Q: What are the starting sequences?

A: The target, an MpsC domain-containing protein of the Na+-translocating membrane potential-generating system from Paenibacillus abyssi, is: MIEASVSKALTQWERDFLGRGSVEVKTDILRNMIVVLLKGVMTPAEKLLSKEKDSMLSIKKIRSDMIEAGLPELKSMIHESTSFQVVSFHTDISTKTGERLMVFMLDGNLEESLTSKN

The starting binder, a 92-residue minibinder, is: SRLEELFRNEDFRKEYFNLLKGILKVALEEFIREGKKGLSEEEAVDFLKRYIWEALGGSKKIKELREKYIENDEEFEKAFREVLEKMLEAVR

A model of the two together, with the target as the first chain:
């Protein structure tokens, strides 16, 4: 299934670009969106460090810069898996829960394309 | 690589360096809390290196870039050594 394929690719991308270990990745397809929830994106050390405002801001900035550097490869992986182009990308992290949300907006309705193939 | 281009950026390096200093402080706090004794200098160095590796992710690519662009700086070496000395002092 495409959800599992995207989750696997994102897990590998996270290791390659962010250098993080085990993250739980859940992918859902909704209309022209691929919605990804990544859990466990903050290490224990980062959680402790994020209690200070300046350190928390540094963590967010470093992660944002690294994600942006890896975004072209993420877009390529989505295109290869789905045949759709990513037209916009949205992400944020909850430092309270250690979760990151990623939303890829596509140039077409992926959900509909999957149901019509049957 | 686009990740290497990011590590060449001076503003990114400054921000990453500040993050590493914070991680070193957290590592020291965790070490003291564990109450470990009888640690050699080599074991203390290994502890700090492993802590940084685990705290920021352990990929070989990230480790190589961090070493190449940030950890070879005299200011980082000074920060690392200060924490190391405090660790060794704490186990005496």
């Amino acid at each position: 299934m495409i959800e599992a394929s995207v989750s696997k690719a994102l897990t590998q991308w996270e290791r390659d670009f962010l250098g993080r270990g085990s993250v739980e990745v859940k992918t859902d397809i909704l209309r022209n969106m691929i919605v990804v929830l990544l859990k466990g994106v903050m290490t224990p050390a980062e959680k402790l460090l994020s209690k200070e405002k300046d350190s928390m801001l540094s963590i967010k900035k470093i992660r944002s810069d690294m994600i942006e550097a890896g975004l072209p490869e993420l877009k390529s992986m989505i295109h290869e898996s789905t045949s759709f182009q990513v037209v916009s990308f949205h992400t944020d992290i909850s430092t309270k829960t250690g979760e990151r949300l990623m939303v890829f907006m596509l140039d077409g309705n992926l959900e509909e394309s999957l149901t019509s193939k049957n | 690589s686009r990740l290497e281009e990011l590590f060449r950026n001076e503003d990114f390096r400054k921000e990453y360096f500040n993050l590493l200093k914070g991680i070193l402080k957290v590592a020291l706090e965790e070490f003291i809390r564990e109450g470990k004794k009888g640690l050699s200098e080599e074991e203390a160095v290994d502890f700090l290196k492993r802590y940084i590796w685990e705290a920021l992710g352990g990929s070989k690519k990230i480790k190589e870039l961090r070493e190449k662009y940030i950890e070879n700086d005299e200011e980082f070496e000074k920060a690392f050594r200060e924490v190391l000395e405090k660790m060794l002092e704490a186990v005496r």

Q: Where do they meet?

A: The binder's helices cover a largely nonpolar target surface including Phe17, Ala45, Leu48, Leu49, Ile62 and Met66, beside loop residues Gly19 and Thr43. Every structure and outcome here is computed, with no binding measured.

Q: The first trial edits the binder's second helix with N18K+L19V. Asn18 has no steady contact, and Leu19 touches target Ile62. What happens?

A: The pair scores above the start and is carried forward. Val19 meets target Ser58, Ile59 and Ile62, while Lys18 grazes Ser58. The shorter side chain may let the helix settle closer, though neither edit is tested alone.

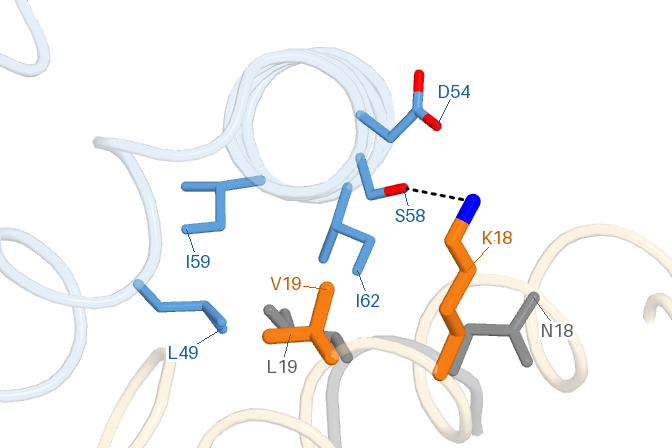
N18K+L19V near target Ser58, Ile59 and Ile62, with old side chains gray, new ones orange and target residues blue. In every panel, a dashed line is a polar contact in that particular model; some don't hold up in repeat predictions, and the text doesn't count them.

Q: What about L3I+S59K? Leu3, in the first helix, touches target Phe17, and loop residue Ser59 touches target Gly19.

A: The score is about level, so the pair is dropped. Ile3 reaches target Phe17 and Met66. Lys59 makes a backbone hydrogen bond with target Asp16 but sits near the positive Arg15, so repulsion may offset the added contacts.

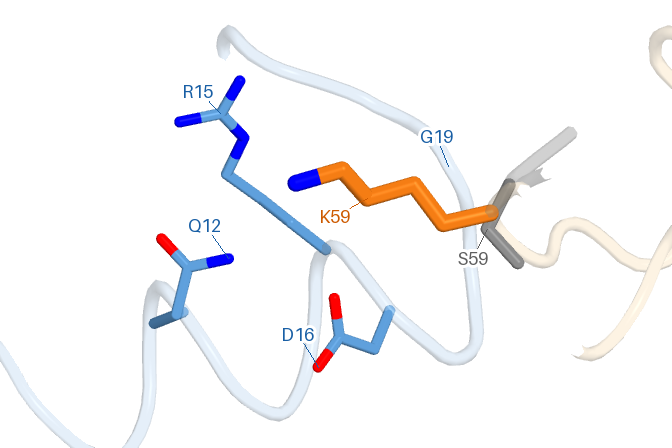
S59K beside target Arg15, Asp16 and Gly19.

Q: In the third helix, Glu54 brushes target Arg20 and Thr43. How does E54Q fare?

A: It brings a predicted gain and is kept. Gln54 only brushes target Thr43. The edit removes a negative charge with little change in size, but the contacts do not explain the benefit.

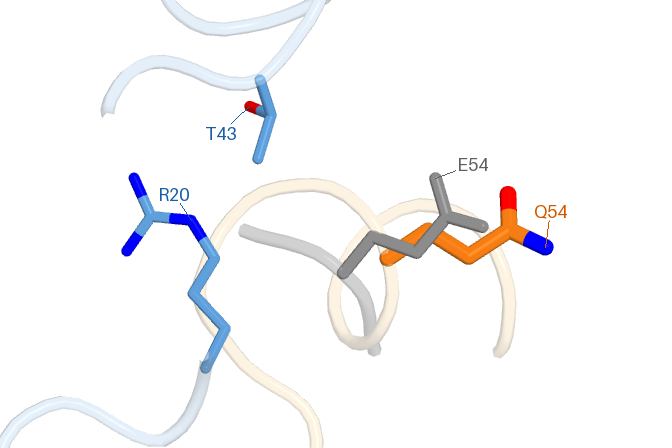
E54Q near target Arg20 and Thr43.

Q: And F12R+E15Y, in the second helix? Phe12 lies against target Ile62, Asp65 and Met66. Glu15 hydrogen-bonds to target Ser58 and touches Lys61 and Ile62.

A: This scores far below the best design so far. Arg12 forms a salt bridge with target Asp65 but approaches the like-charged Lys61, and Tyr15 lacks the hydrogen bond. Both leave target Ile62, so the salt bridge probably cannot repay the lost nonpolar and polar contacts.

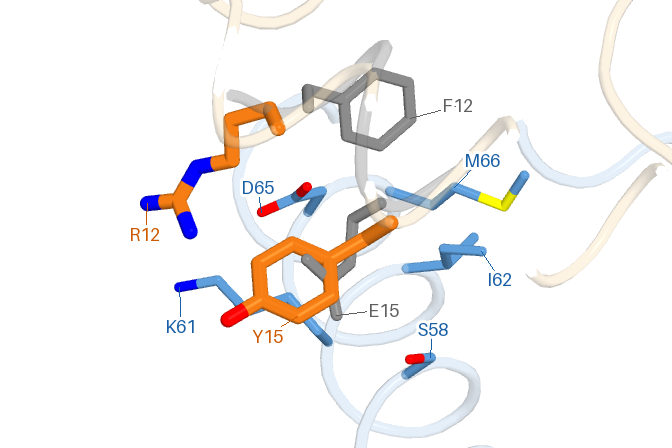
F12R+E15Y among target Ser58, Lys61, Ile62, Asp65 and Met66.

Q: Leu56 ends the third helix, its backbone hydrogen-bonded to target Arg63. What does L56P do?

A: The calculation shows no real change, and Leu56 stays. Pro56 touches target Glu46 and Ile62, and the backbone bond to target Thr43 passes from binder Ala55 to Gln54. Binder Ile23 loses contacts, so the shifts may cancel.

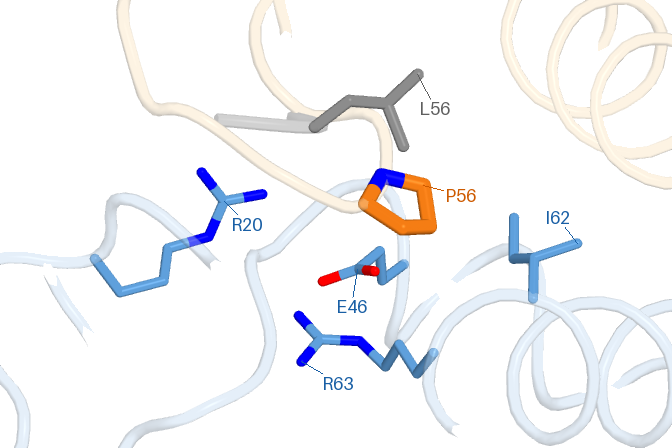
L56P near target Glu46, Ile62 and Arg63.

Q: Take L56P+G58N, which also changes Gly58, a loop residue bonded backbone to backbone with target Gly19.

A: It scores about even with the best design so far and is set aside. Pro56 makes the same contacts, while Asn58 bonds to the backbone of target Leu18 and rests against Gly19. Alongside proline, the asparagine seems to add little.

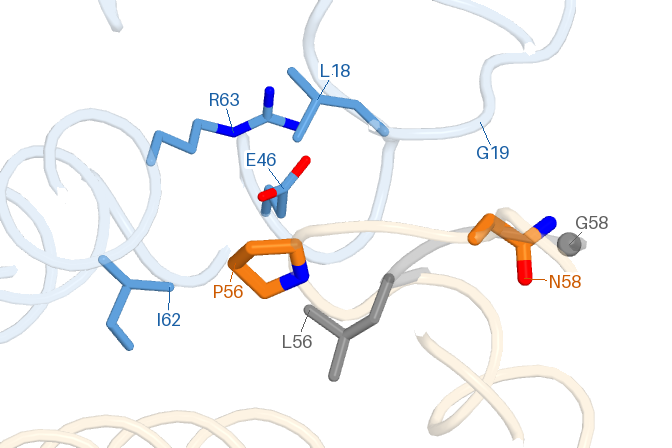
L56P+G58N with target Leu18, Gly19, Glu46, Ile62 and Arg63.

Q: What of F12V+E15L? Phe12 covers target Ile62, Asp65 and Met66, and Glu15 bonds to target Ser58.

A: The predicted loss is large. No reliable bound arrangement emerges, so new contacts cannot be read. Valine has less reach than phenylalanine, and leucine's side chain cannot hydrogen-bond. Either could matter, since these positions only change together.

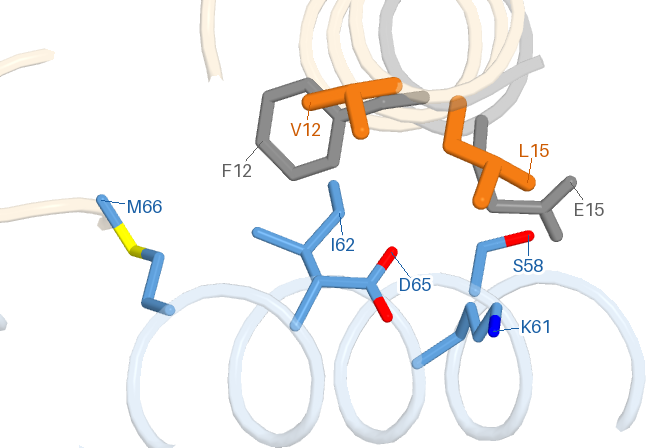
F12V+E15L with target Ser58, Lys61, Ile62, Asp65 and Met66.

Q: How about W53D+G58N? Trp53, in the third helix, has no lasting target contact, and Gly58 has its backbone bond to target Gly19.

A: The calculation favors the pair, which joins the best design so far. Asp53 also stays off the target, Asn58 keeps the bond, and binder Ile62 gains contact with target Phe17. The loop and following helix may seat better, but the credit cannot be assigned to one edit.

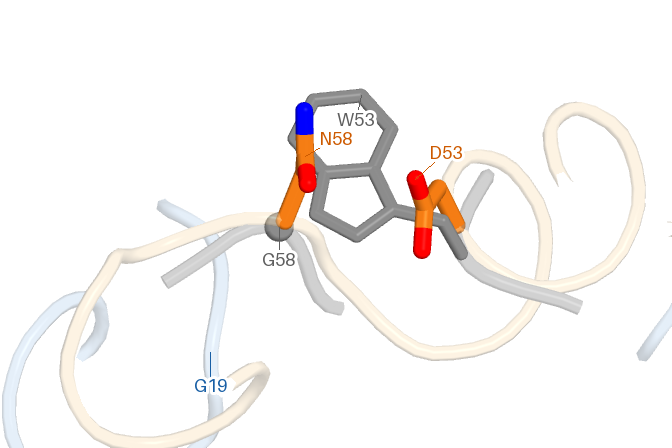
W53D+G58N, with target Gly19.

Q: Next is E30D+I62W. Glu30, in the second helix, touches target Leu48. The binder's Ile62, in the fourth, touches target Phe17 and Gly19.

A: It scores far lower. The shorter Asp30 loses Leu48. Trp62 spreads over target Phe17, Leu18, Gly19 and Met66 and bonds to Asp16's backbone, yet binder Phe7 leaves Met66 and binder Arg2 loses its bond to target Glu68's backbone. The bulky ring may displace its neighbors, though Asp30 could share the blame.

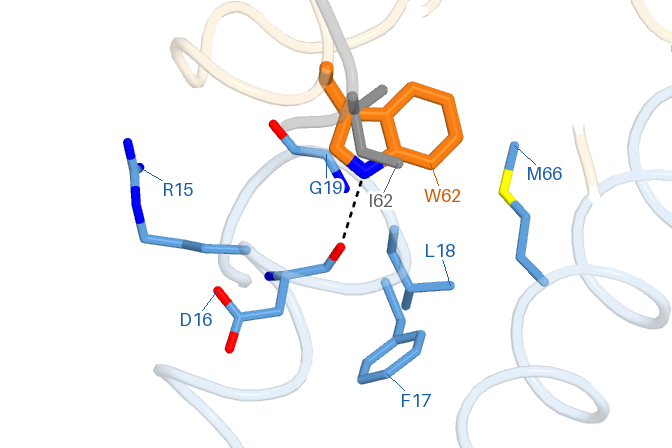
I62W against target Asp16, Phe17, Leu18, Gly19 and Met66.

Q: And L56V+M87I? Leu56 now just skims target Leu18, Glu46 and Arg63, while Met87, in the fifth helix, makes no steady contact.

A: The score is essentially unchanged, and neither is kept. Val56's backbone bonds to target Arg20 and Arg63, and Ile87 stays clear. With the proline result, this suggests position 56 tolerates compact side chains.

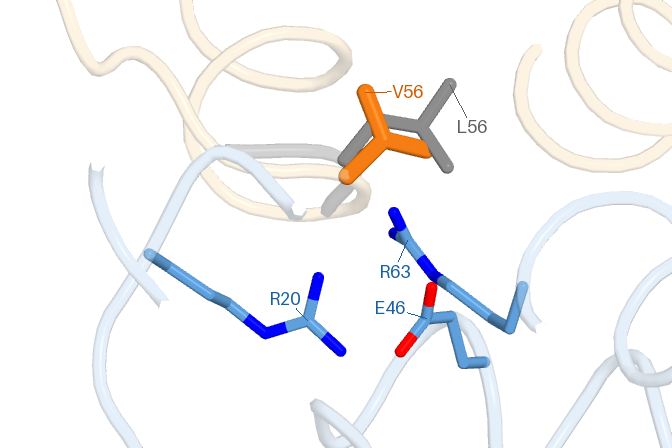
L56V near target Arg20, Glu46 and Arg63.

Q: What happens with L6N+S59H? Leu6, in the first helix, rests on target Asp65 and Met66. Ser59 hydrogen-bonds to the backbones of target Arg15 and Gly19.

A: The pair is strongly disfavored by the calculation. Asn6 bonds to Asp65's backbone but gives up Met66, and His59 shifts to target Asp16 and Phe17. Losing nonpolar cover on Met66 is a plausible cost, as is rearranging the loop's bonds.

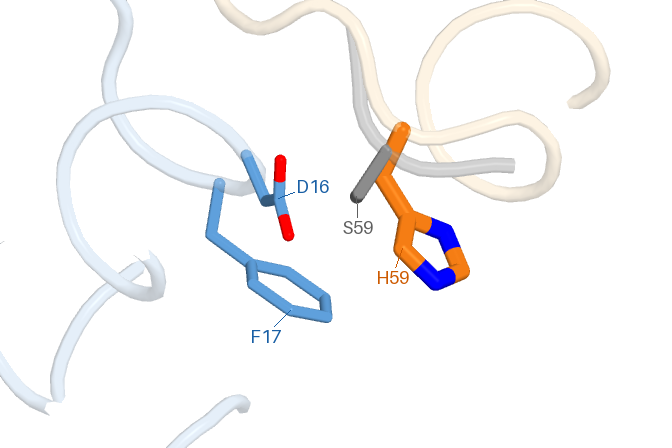
S59H by target Asp16 and Phe17, with the old binder laid onto the new pose.

Q: Tyr16, in the second helix, touches target Ile62. What does Y16R do?

A: It gives a predicted loss. Arg16 still reaches Ile62, but binder Glu15, Val26 and Ala55 each lose contact with a target partner. A flexible, charged side chain probably suits this nonpolar spot less well than an aromatic ring.

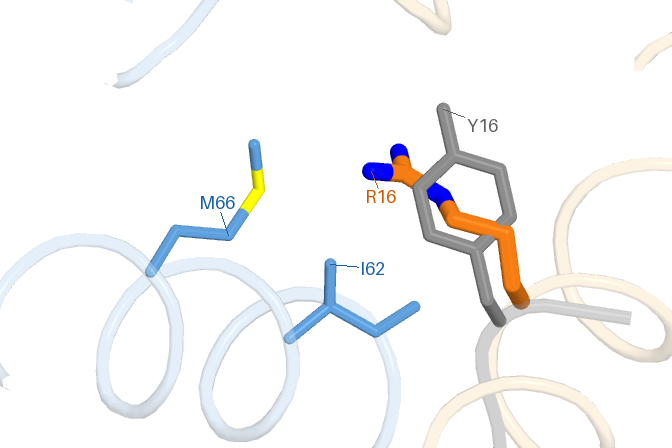
Y16R near target Ile62 and Met66.

Q: Consider A55Y+G57N. Ala55, in the third helix, bonds through its backbone to target Thr43, and loop residue Gly57 grazes target Gly19 and Arg20.

A: The score falls far below the best design so far. Tyr55 keeps the bond and touches target Ala45, and Asn57 meets Arg20. However, binder Ile23 loses Ala45, and Arg2 and Phe7 lose contacts too. Added bulk here may shift the whole binder.

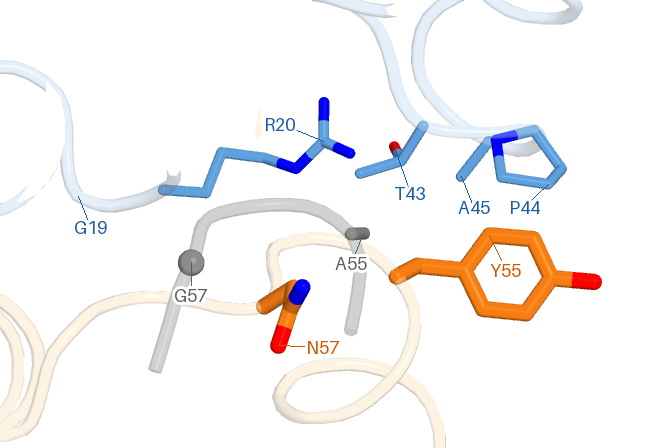
A55Y+G57N among target Arg20, Thr43 and Ala45.

Q: What about R2M+L56F? Arg2, in the first helix, bonds to target Glu68's backbone and touches Ala69 and Pro72. Leu56 has only glancing contacts.

A: A large predicted loss follows. Met2 keeps the nonpolar contacts without the bond. Phe56 reaches target Ile59, Ile62, Arg63 and Met66, while binder Phe7 loses Met66 and Ala55 loses its bond to target Thr43. Crowding by the ring, the missing arginine bond or both may be responsible.

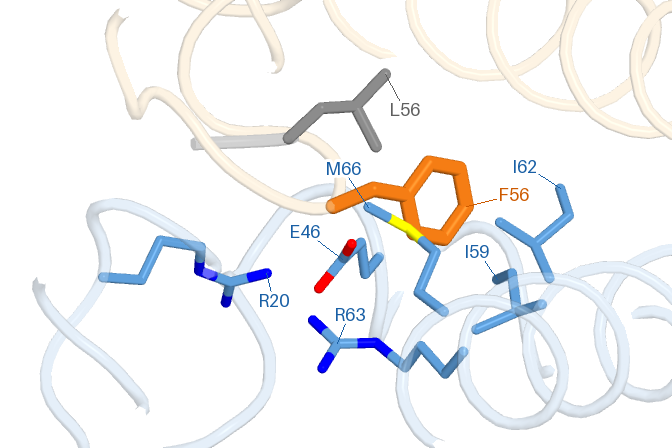
L56F among target Glu46, Ile59, Ile62, Arg63 and Met66.

Q: And G57E+K61Y? Gly57 lies lightly against target Gly19 and Arg20, and the binder's Lys61, in the fourth helix, brushes target Asp16.

A: The calculation heavily disfavors it. Glu57 forms a salt bridge with Arg20 and touches target Pro44, while Tyr61 has no steady contact. Binder Arg2, Phe7 and Tyr51 lose contacts. The loop may need glycine's small size or backbone freedom, although removing the lysine could also count.

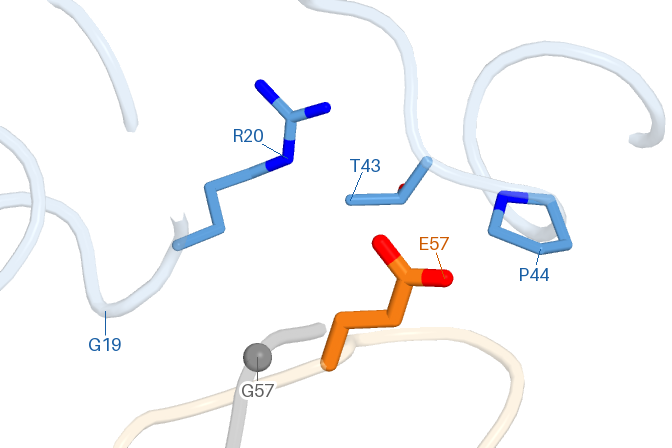
G57E near target Arg20 and Pro44.

Q: How does A55R+G57Q fare? It replaces Ala55, with its bond to target Thr43, and Gly57, beside target Gly19 and Arg20.

A: It scores far below the best design so far. Arg55 bonds to target Ala45's backbone instead and touches Leu48, and Gln57 meets target Pro44. Binder Ile23 and Val26 both lose target Leu49. Crowding again seems likely, though Gly57 is never replaced alone.

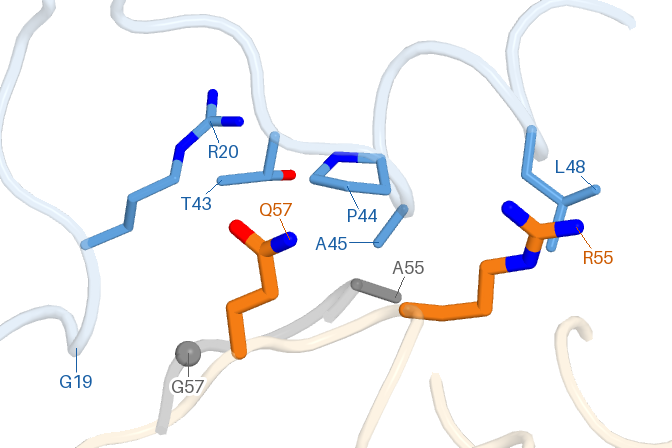
A55R+G57Q among target Thr43, Pro44, Ala45 and Leu48.

Q: Which design is best overall?

A: The one carrying N18K+L19V+W53D+E54Q+G58N, which scores far above the start and has a confidently predicted interface. Its sequence is: SRLEELFRNEDFRKEYFKVLKGILKVALEEFIREGKKGLSEEEAVDFLKRYIDQALGNSKKIKELREKYIENDEEFEKAFREVLEKMLEAVR

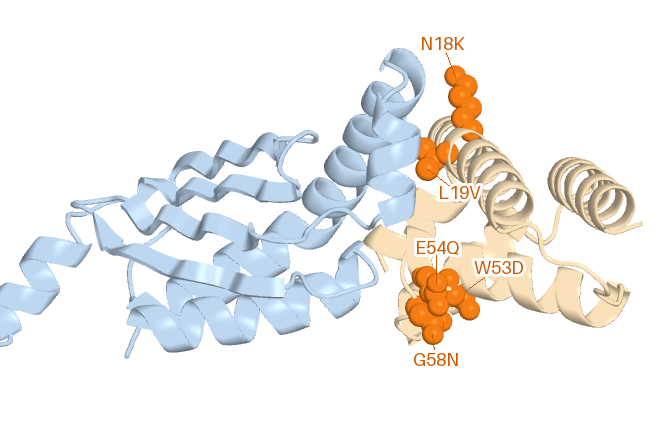
The final complex, with the target pale blue, the binder pale orange and side chains that differ from the start as orange spheres.

Q: What does this target want from a binder?

A: The predictions favor nonpolar cover on target Ile62 and Met66, supplied by binder Leu6, Phe7, Phe12, Tyr16 and a compact Val19. Binder Ile23 and Val26 cover the target's Ala45, Leu48 and Leu49 patch, and binder Leu3 and Ile62 meet target Phe17. At the edges, the favored design uses hydrogen bonds from binder Arg2 to target Glu68's backbone and from binder Glu15 to target Ser58. It keeps a neutral Gln54 and small residues at 55 and 57, with binder Ala55, Asn58 and Ser59 bonding to the target's loops.

The calculation disfavors arginine at binder position 16. Mostly on the evidence of paired edits, it also argues against polar replacements at 6 and 12, replacing Phe12 and Glu15 together, and bulky side chains at 55, 56, 57 and 62. A new salt bridge or broader contact is no predicted gain when the rest of the interface slips.